# Antibody Fv variants against [ribosomal protein bS18]-alanine N-acetyltransferase

The target is a bacterial [ribosomal protein bS18]-alanine N-acetyltransferase: MTPSDVPEVARIETTAFSTPWSEETFNSLLKRSGVELWVAEWGDELAAYAILWKVLDEGELANIAVRCDLRGRGIGSGLLSRMLEVAEDSGVRSLYLEVRESNGLAREMYARRGFHEIGVRKGYYEGPREDARVLKKSLAGA

Starting Fv, numbered sequentially along its heavy (H:) and light (L:) chains: VH: QITLKESGPTLVKPTQTLTLTCTVSGFSLLQYAVHWIRQPPGKALEWLGVIHHRGDPVYNAAFMSRLTITKDNSKNQVVLTMNNMDPVDTATYYCARSGVMLLYLDYWGQGTLVTVSS VL: DIQMTQSPSSLSASVGDRVTITCKASQDINLAVAWYQQKPGKAPKLLIYDASTRYTGVPDRFSGSGYGTDFTFTISSLQPEDIATYFCQQYSTNFLTFGQGTKLEIK

The two are predicted to dock like this:
């Protein structure tokens, strides 16, 4: 992710979250160590972004979002594969993420990738209000 | 240095509003959640609520009607407001941090004793 | 709410003893339990998370185990500095609950 990506990342953010981060927030994250900020493109268009927090040997995939009009093309799955590589190359042994309760396709996709449920975050999502499932994957060397 | 410090009044009269500020250092409120927990003298810990990294608060249902948690990311401050204080609300009030997903509390403030008395 | 029932409420043991404290959750919480040590007048200190993972800098004599609803915290060889109250906490949801605590004293 570069500063020129931030306006479009922020637009994707507003469609994915009810309390979206601003461009100023994303710009501040670009300067921060321990954070991996990645984008995926479809053709010449920015299609998705992901954020990975790293603390010691643990990683949190805090955000992964795909443009609504570009979903269903394997973009999110491909970005996830890249983030798994980034986490593993960075020495992360445990990777965590959250997913909407109602998103059965994503939950099944994560399960096939070796993620297991460890908890629920009540009322985490808005528009509509919904619980999040918290998932964990052990990475190589774990 | 990761620190959290609670500040505010130590004596509050019944029916008054308590406002406590948690000032954090050594970490970003964009990356971590901050919780408020209290402990009445000689009693168990009681979770009051959390403000998540995106600014979404979640409250304990028992306090939900009189509790507000807000934050200012640029000031490194998390603010607890609790209306209509009662002597049973006398406790040590802590702020503590957690990760975004994993809500174990790895750093705590030293706590501040709030006495509710006429 | 997920209730955490901690047992025993108090415990007295000798230096070198093995000490065991349990927590039972009112519903399945998977591995989402943490254990804390609290000395008088001090804030709690994290010892164990994810049921069995020691936090950084925590001595090897502290351990945890369990899954689902039944969790155990163990001190393998009690030391004089281990006098404290110990709490479990669940984080299966973002509505946190604590056990009532176990006061540990040394004979």
């Amino acid at each position: 992710m570069t500063p020129s990506d931030v306006p479009e990342v922020a637009r994707i953010e507003t469609t994915a979250f009810s309390t979206p981060w601003s461009e100023e927030t994303f710009n501040s994250l670009l300067k921060r160590s321990g954070v991996e900020l990645w984008v995926a493109e479809w053709g010449d268009e920015l299609a998705a972004y992901a954020i990975l927090w790293k603390v010691l040997d643990e990683g949190e995939l805090a955000n992964i979002a795909v443009r609504c009009d570009l979903r269903g093309r394997g973009i999110g799955s491909g970005l996830l594969s890249r983030m798994l590589e980034v986490a593993e190359d960075s020495g992360v042994r445990s990777l965590y993420l959250e997913v909407r309760e109602s998103n059965g396709l994503a939950r099944e996709m994560y399960a096939r990738r070796g993620f297991h449920e460890i908890g629920v975050r009540k009322g985490y999502y808005e528009g509509p209000r919904e619980d999040a499932r918290v998932l964990k994957k052990s990475l190589a060397g774990a | 240095q990761i620190t959290l410090k609670e500040s505010g009044p130590t004596l509050v009269k019944p029916t008054q509003t308590l406002t406590l500020t948690c000032t954090v250092s050594g970490f970003s409120l964009l990356q971590y959640a901050v919780h408020w927990i209290r402990q009445p003298p000689g009693k168990a810990l009681e979770w009051l609520g959390v403000i998540h990294h995106r600014g979404d608060p979640v409250y304990n249902a028992a306090f939900m009607s009189r509790l507000t948690i807000t934050k200012d990311n640029s000031k490194n401050q998390v603010v607890l407001t609790m209306n209509n204080m009662d002597p049973v609300d006398t406790a040590t009030y802590y702020c503590a941090r957690s990760g975004v997903m994993l809500l174990y509390l790895d750093y705590w403030g030293q706590g501040t004793l709030v006495t509710v008395s006429s | 709410d997920i209730q955490m029932t901690q047992s025993p409420s108090s415990l007295s043991a000798s230096v070198g003893d093995r000490v065991t404290i349990t927590c039972k959750a009112s519903q399945d919480i998977n591995l989402a339990v943490a254990w804390y040590q609290q000395k008088p007048g001090k804030a709690p200190k994290l010892l164990i998370y994810d049921a069995s993972t020691r936090y950084t800098g925590v001595p090897d004599r502290f351990s945890g185990s369990g899954y689902g609803t039944d969790f155990t915290f163990t001190i393998s060889s009690l030391q004089p500095e281990d006098i404290a109250t110990y709490f479990c906490q669940q984080y299966s949801t973002n509505f946190l609950t604590f056990g009532q605590g176990t006061k540990l004293e040394i004979k």

All structures and binding effects described here are computed predictions, not measurements.

## H:H53W and L:Y49R

Combining H:H53W with L:Y49R leaves the rank about level with the starting design, which remains the parent. H:Trp53 keeps the histidine's contact with target Trp21, reaches target Trp53 and Ala62, and hydrogen-bonds to target Tyr124. In the framework, L:Arg49 replaces the tyrosine's packing and hydrogen bond to target Glu58 with a salt bridge. The new contacts bring no net advantage.

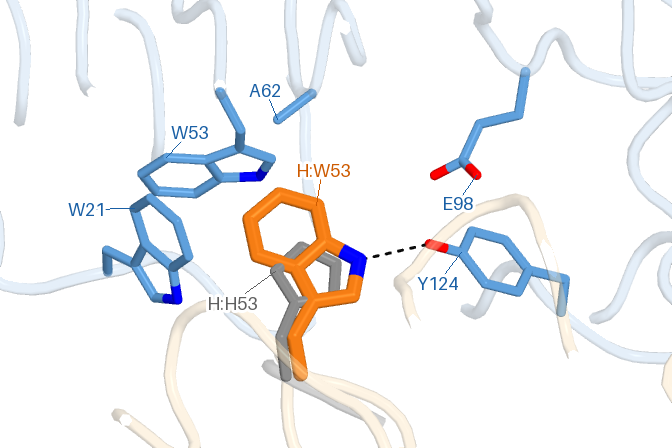
H:H53W near target Trp21, Trp53 and Tyr124, with the old side chain gray, the new one orange and target residues blue. Throughout, dashed lines are the polar contacts of just the one model drawn; the text goes by what most predictions agree on, which may be fewer bonds.

## H:R54I

Predicted affinity falls with H:R54I in CDR-H2. The arginine forms a salt bridge with target Glu13, lies against Phe17 and Trp21, and hydrogen-bonds to Asn63. Isoleucine cannot be placed reliably, but it lacks the length and charge that appear to suit this acidic, aromatic patch.

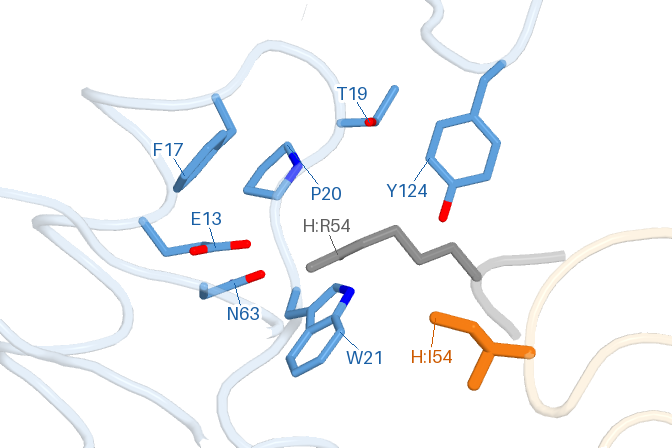
H:R54I beside target Glu13, Phe17, Trp21 and Asn63.

## L:A32L

The CDR-L1 change L:A32L ranks higher and gives the new parent. Alanine makes no consistent target contact, whereas leucine reaches target Ile118, probably burying more hydrophobic surface. Elsewhere, H:Leu30 gains contact with target Leu29, and L:Asn94 loses its packing against target Lys122.

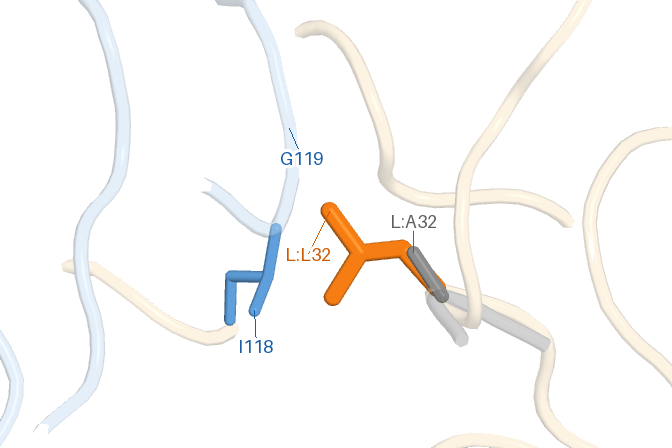
L:A32L next to target Ile118 and Gly119.

## L:N30V

The calculation is essentially indifferent to L:N30V, which is not kept. This CDR-L1 position still rests against target Ile118, but valine cannot reproduce the asparagine's hydrogen bond to the Glu117 backbone. That bond may be worth little, or a new contact between L:Leu32 and target Gly119 may compensate.

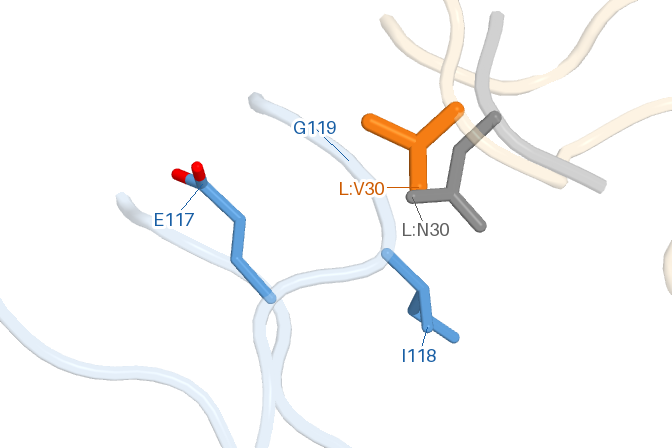
L:N30V with target Glu117, Ile118 and Gly119.

## H:D56I and H:M101I

Together, H:D56I and H:M101I leave predicted affinity about unchanged, so the parent stays. In CDR-H2, H:Asp56 hydrogen-bonds to target Thr19, while isoleucine only grazes Ser18 and Thr19. In CDR-H3, H:Ile101 preserves the methionine's contacts except that with target Ala62. The changes could each be neutral or could cancel.

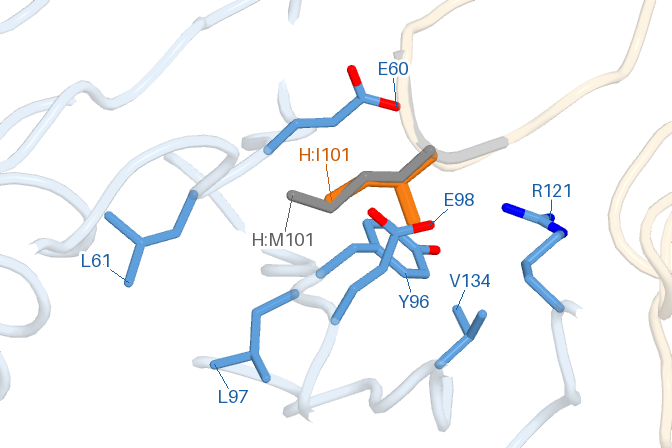
H:M101I among target Glu60, Tyr96, Leu97 and Glu98.

## H:L103Y

H:L103Y is disfavored by the calculation. Both leucine and tyrosine at this CDR-H3 position lie against target Arg121, and the variant adds a contact between H:His52 and target Tyr124. The contacts do not explain the decline.

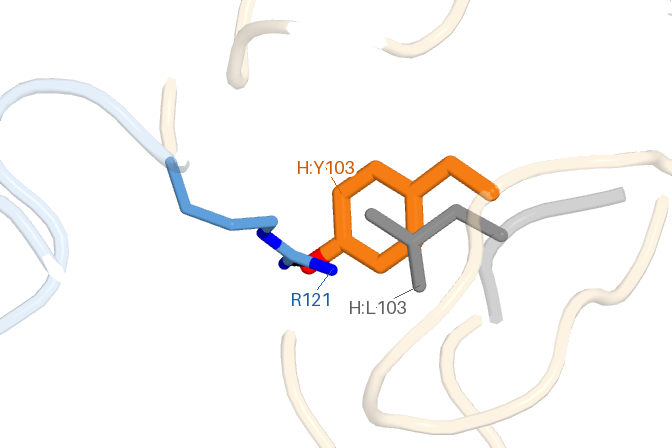
H:L103Y beside target Arg121.

## L:L32R and L:N94I

A variant with L:L32R and L:N94I ranks far worse. In the parent, L:Leu32 meets target Ile118, and L:Asn94 in CDR-L3 brushes target Arg121, Lys122 and Tyr124. The placement of both new side chains is uncertain. Putting a charge beside hydrophobic Ile118 is a plausible cost, but the effects of the changes cannot be separated.

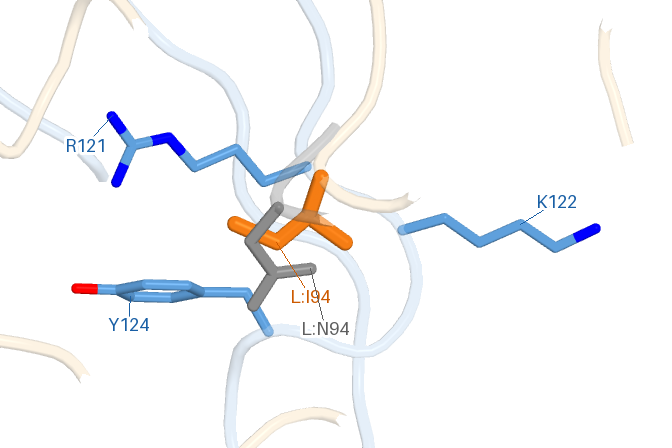
L:N94I near target Arg121, Lys122 and Tyr124.

## H:M101I

On its own, H:M101I is superior by the score and is carried forward. Isoleucine gives up target Ala62 but retains backbone hydrogen bonds to Glu60 and Arg121 and packing against Glu60, Tyr96, Leu97 and Glu98. Its branched, less flexible side chain may steady the loop, where H:Leu102 now contacts target Glu58. The result suggests that H:D56I offsets this benefit in the earlier pair.

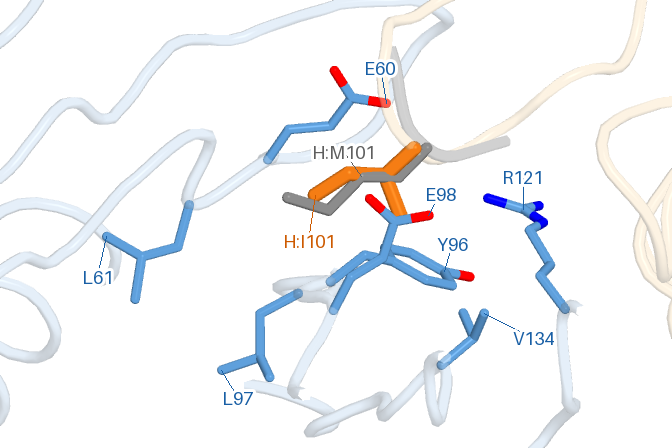
H:M101I with target Glu60, Tyr96, Glu98 and Arg121.

## H:S28Q and H:V100Y

With H:S28Q and H:V100Y, the design ranks lower. Glutamine in CDR-H1 makes fuller contact with target Arg32 than serine does. In CDR-H3, tyrosine keeps the backbone hydrogen bond to target Glu60 but loses the valine's packing against Trp53. The ring may be too large here, although neither change is tested alone.

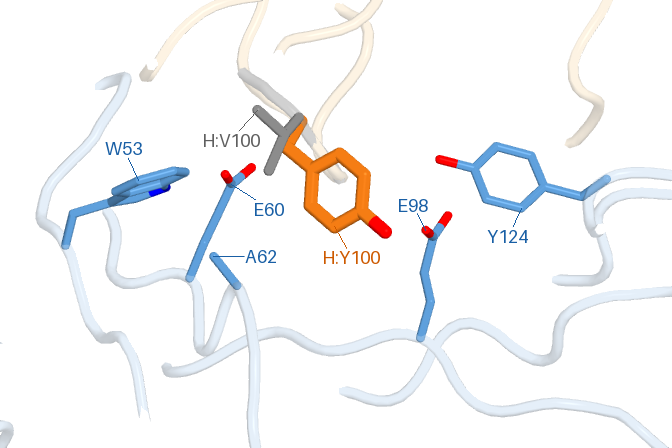
H:V100Y near target Trp53, Glu60 and Ala62.

## L:S92Y

The calculation disfavors L:S92Y in CDR-L3. Serine hydrogen-bonds to the backbone of target Val120. Tyrosine bonds through its own backbone to target Val120 and Arg121 and adds packing against Ile118 and Gly119. Nearby, L:Asn94 trades target Tyr124 for Arg121 and Lys122. These mostly richer contacts offer no clear reason for the lower rank.

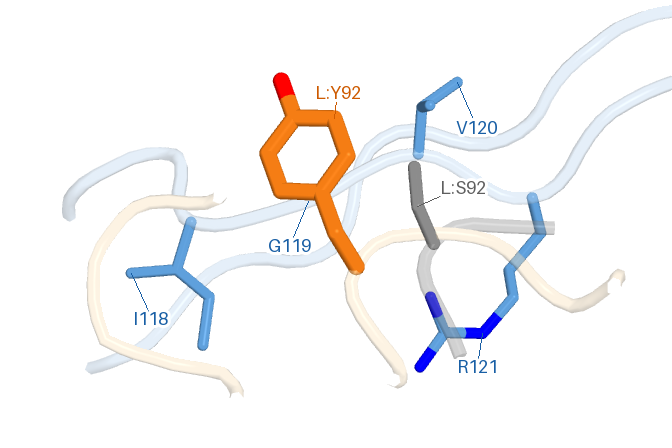
L:S92Y alongside target Ile118, Gly119, Val120 and Arg121.

## H:Q31N and H:R54N

Predicted affinity falls sharply when H:Q31N accompanies H:R54N. In CDR-H1, H:Asn31 still meets target Trp53 but loses the glutamine's contact with Val55 and hydrogen bond to the Lys54 backbone. H:Asn54 only skims target Thr19 and Trp21, giving up the Glu13 salt bridge and aromatic packing. Both replacements are shorter, so lost reach may matter alongside lost charge.

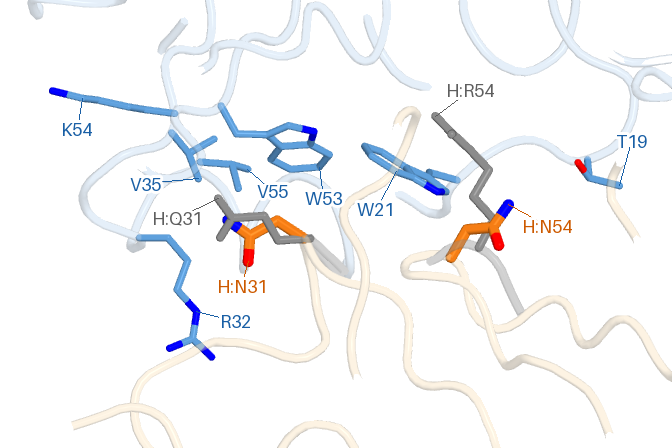
H:R54N and H:Q31N with target Thr19, Trp21, Trp53, Lys54 and Val55.

## H:Q31G and H:V100R

The pair H:Q31G and H:V100R is far inferior by the score. Glycine retains only a faint contact with target Trp53. H:Arg100 forms a salt bridge with target Glu60 and meets Ala62, but loses the valine's contact with Trp53. H:His53 also loses its packing against that tryptophan, and H:Ile101 loses its backbone bond to target Glu60. The new charge pair apparently cannot repay these losses.

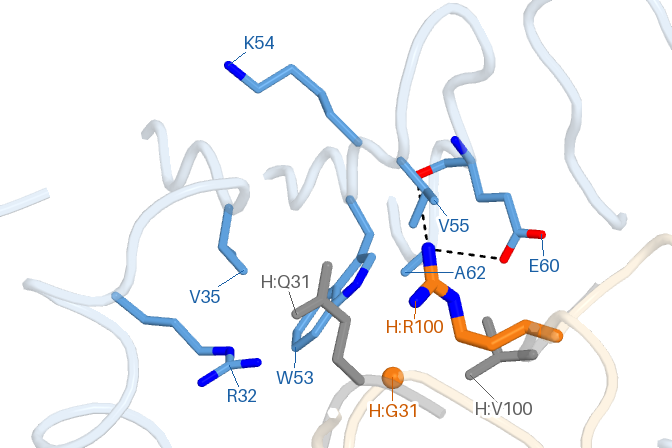
H:V100R and H:Q31G around target Trp53, Val55, Glu60 and Ala62.

## H:H52Y and H:D56I

H:H52Y with H:D56I, both in CDR-H2, ranks better and becomes the parent. H:His52 has no stable target contact, while the larger tyrosine rests against target Tyr124. H:Ile56 again forfeits the hydrogen bond to target Thr19, and H:Tyr104 gains contact with target Val55 and a hydrogen bond to Glu58. Aromatic packing plausibly contributes, though no variant isolates H:H52Y.

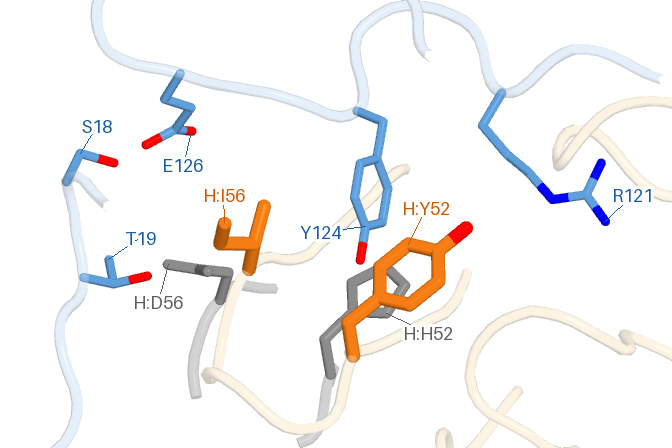
H:D56I and H:H52Y near target Thr19, Tyr124 and Glu126.

## H:I56D and L:L31D

Predicted affinity rises with H:I56D and L:L31D, and both are carried forward. The restored H:Asp56 recovers its packing and hydrogen bond with target Thr19. In CDR-L1, leucine makes only glancing contact with target Lys136, whereas aspartate forms a salt bridge with it. Each change gives a polar target residue a complementary partner, so either or both may account for the gain.

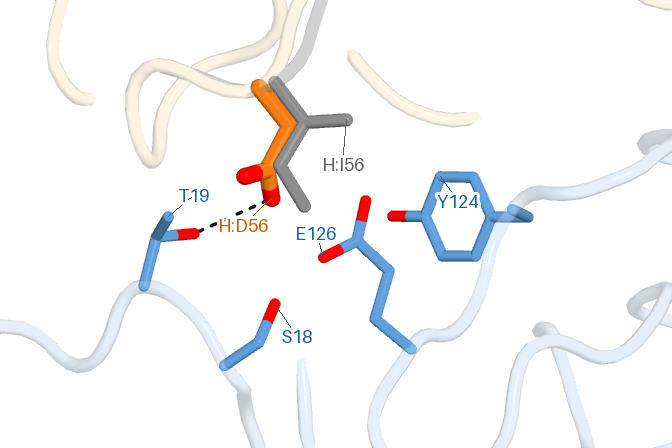
H:I56D beside target Ser18 and Thr19.

## H:I101M and L:S92Y

The variant carrying H:I101M and L:S92Y ranks worse. Methionine makes the same contacts as isoleucine. L:Tyr92 keeps the serine's backbone bonds and spreads over target Ile118, Gly119 and Val120, while L:Asn30 loses its packing against Ile118 and L:Asp31 its salt bridge with target Lys136. The ring may disturb CDR-L1, and the outcome agrees with the single-change comparisons at both positions.

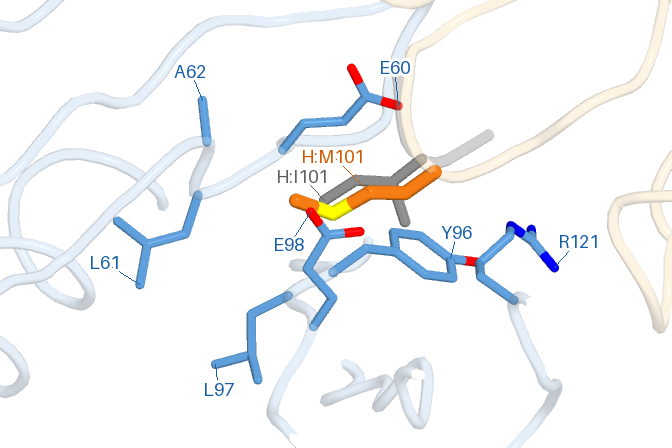
H:I101M among target Glu60, Tyr96, Leu97 and Glu98.

## H:L30I

H:L30I ranks about the same as the parent and is not adopted. Both isomers at this CDR-H1 position contact target Trp21, Thr25 and Leu29, suggesting that the patch accepts either shape. H:Gln31 loses contact with target Val35, and H:His53 with target Trp53, at no evident cost.

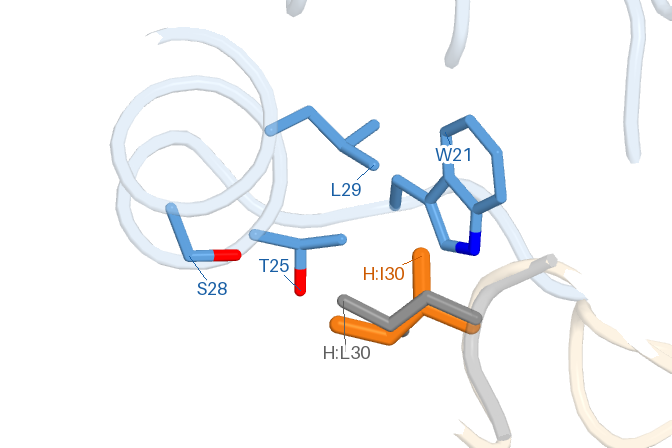
H:L30I facing target Trp21, Thr25, Ser28 and Leu29.

## H:R54L and L:Y49I

Pairing H:R54L with L:Y49I is strongly disfavored by the calculation. Leucine keeps contact with target Trp21 but loses Phe17 and the Glu13 salt bridge. L:Tyr49 lies against target Leu56 and hydrogen-bonds to Asp57, whereas isoleucine scarcely reaches the target. Each change's share is unknown, but every variant lacking H:Arg54 ranks below its parent.

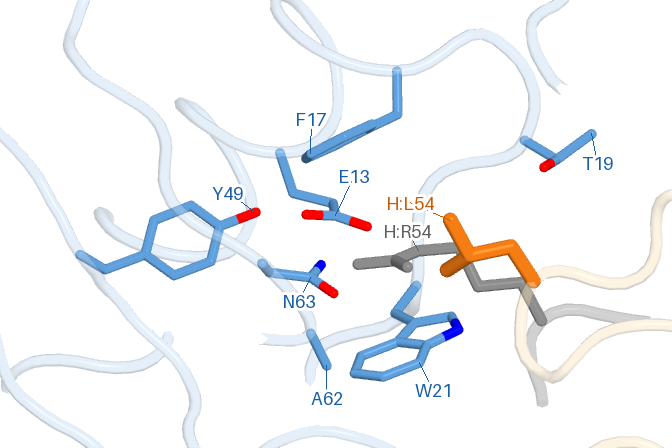
H:R54L with target Glu13, Phe17 and Trp21.

## The resulting design

The best design carries H:H52Y, H:M101I, L:L31D and L:A32L and ranks far higher than the start: VH: QITLKESGPTLVKPTQTLTLTCTVSGFSLLQYAVHWIRQPPGKALEWLGVIYHRGDPVYNAAFMSRLTITKDNSKNQVVLTMNNMDPVDTATYYCARSGVILLYLDYWGQGTLVTVSS VL: DIQMTQSPSSLSASVGDRVTITCKASQDINDLVAWYQQKPGKAPKLLIYDASTRYTGVPDRFSGSGYGTDFTFTISSLQPEDIATYFCQQYSTNFLTFGQGTKLEIK

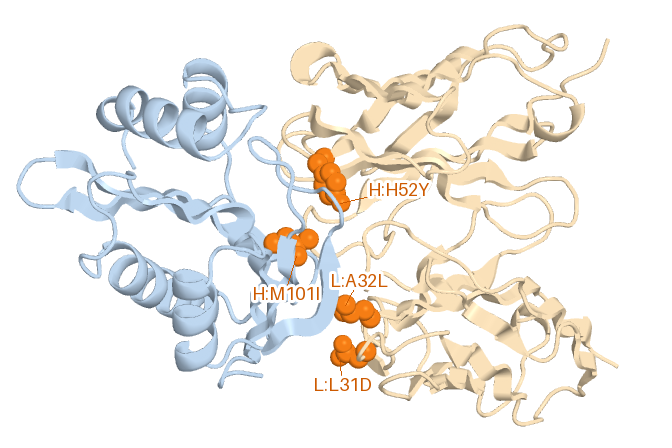
The whole final complex, with the target pale blue, the binder pale orange and side chains that differ from the start as orange spheres.

## What the predictions favor

In the confidently modelled final interface, CDR-H3 combines aliphatic side chains with backbone hydrogen bonds to target Glu60 and Arg121. The predictions favor H:Val100 against target Trp53, H:Ile101 against target Tyr96, Leu97 and Glu98, and H:Leu103 against target Arg121.

In CDR-H2, they favor the long, positive H:Arg54 at target Glu13, Phe17 and Trp21. Paired changes also support an aromatic H:Tyr52 at target Tyr124, a hydrogen-bonding H:Asp56 at target Thr19 and, in CDR-H1, the reach of H:Gln31 near target Trp53. On the light chain, hydrophobic L:Leu32 is preferred at target Ile118, and the best design places acidic L:Asp31 at target Lys136.

The predictions argue against short, neutral replacements for H:Arg54, tyrosine in place of H:Leu103 or L:Ser92, and combinations that enlarge H:Val100 or put a charge in place of L:Leu32. Added contacts alone do not reliably raise predicted affinity.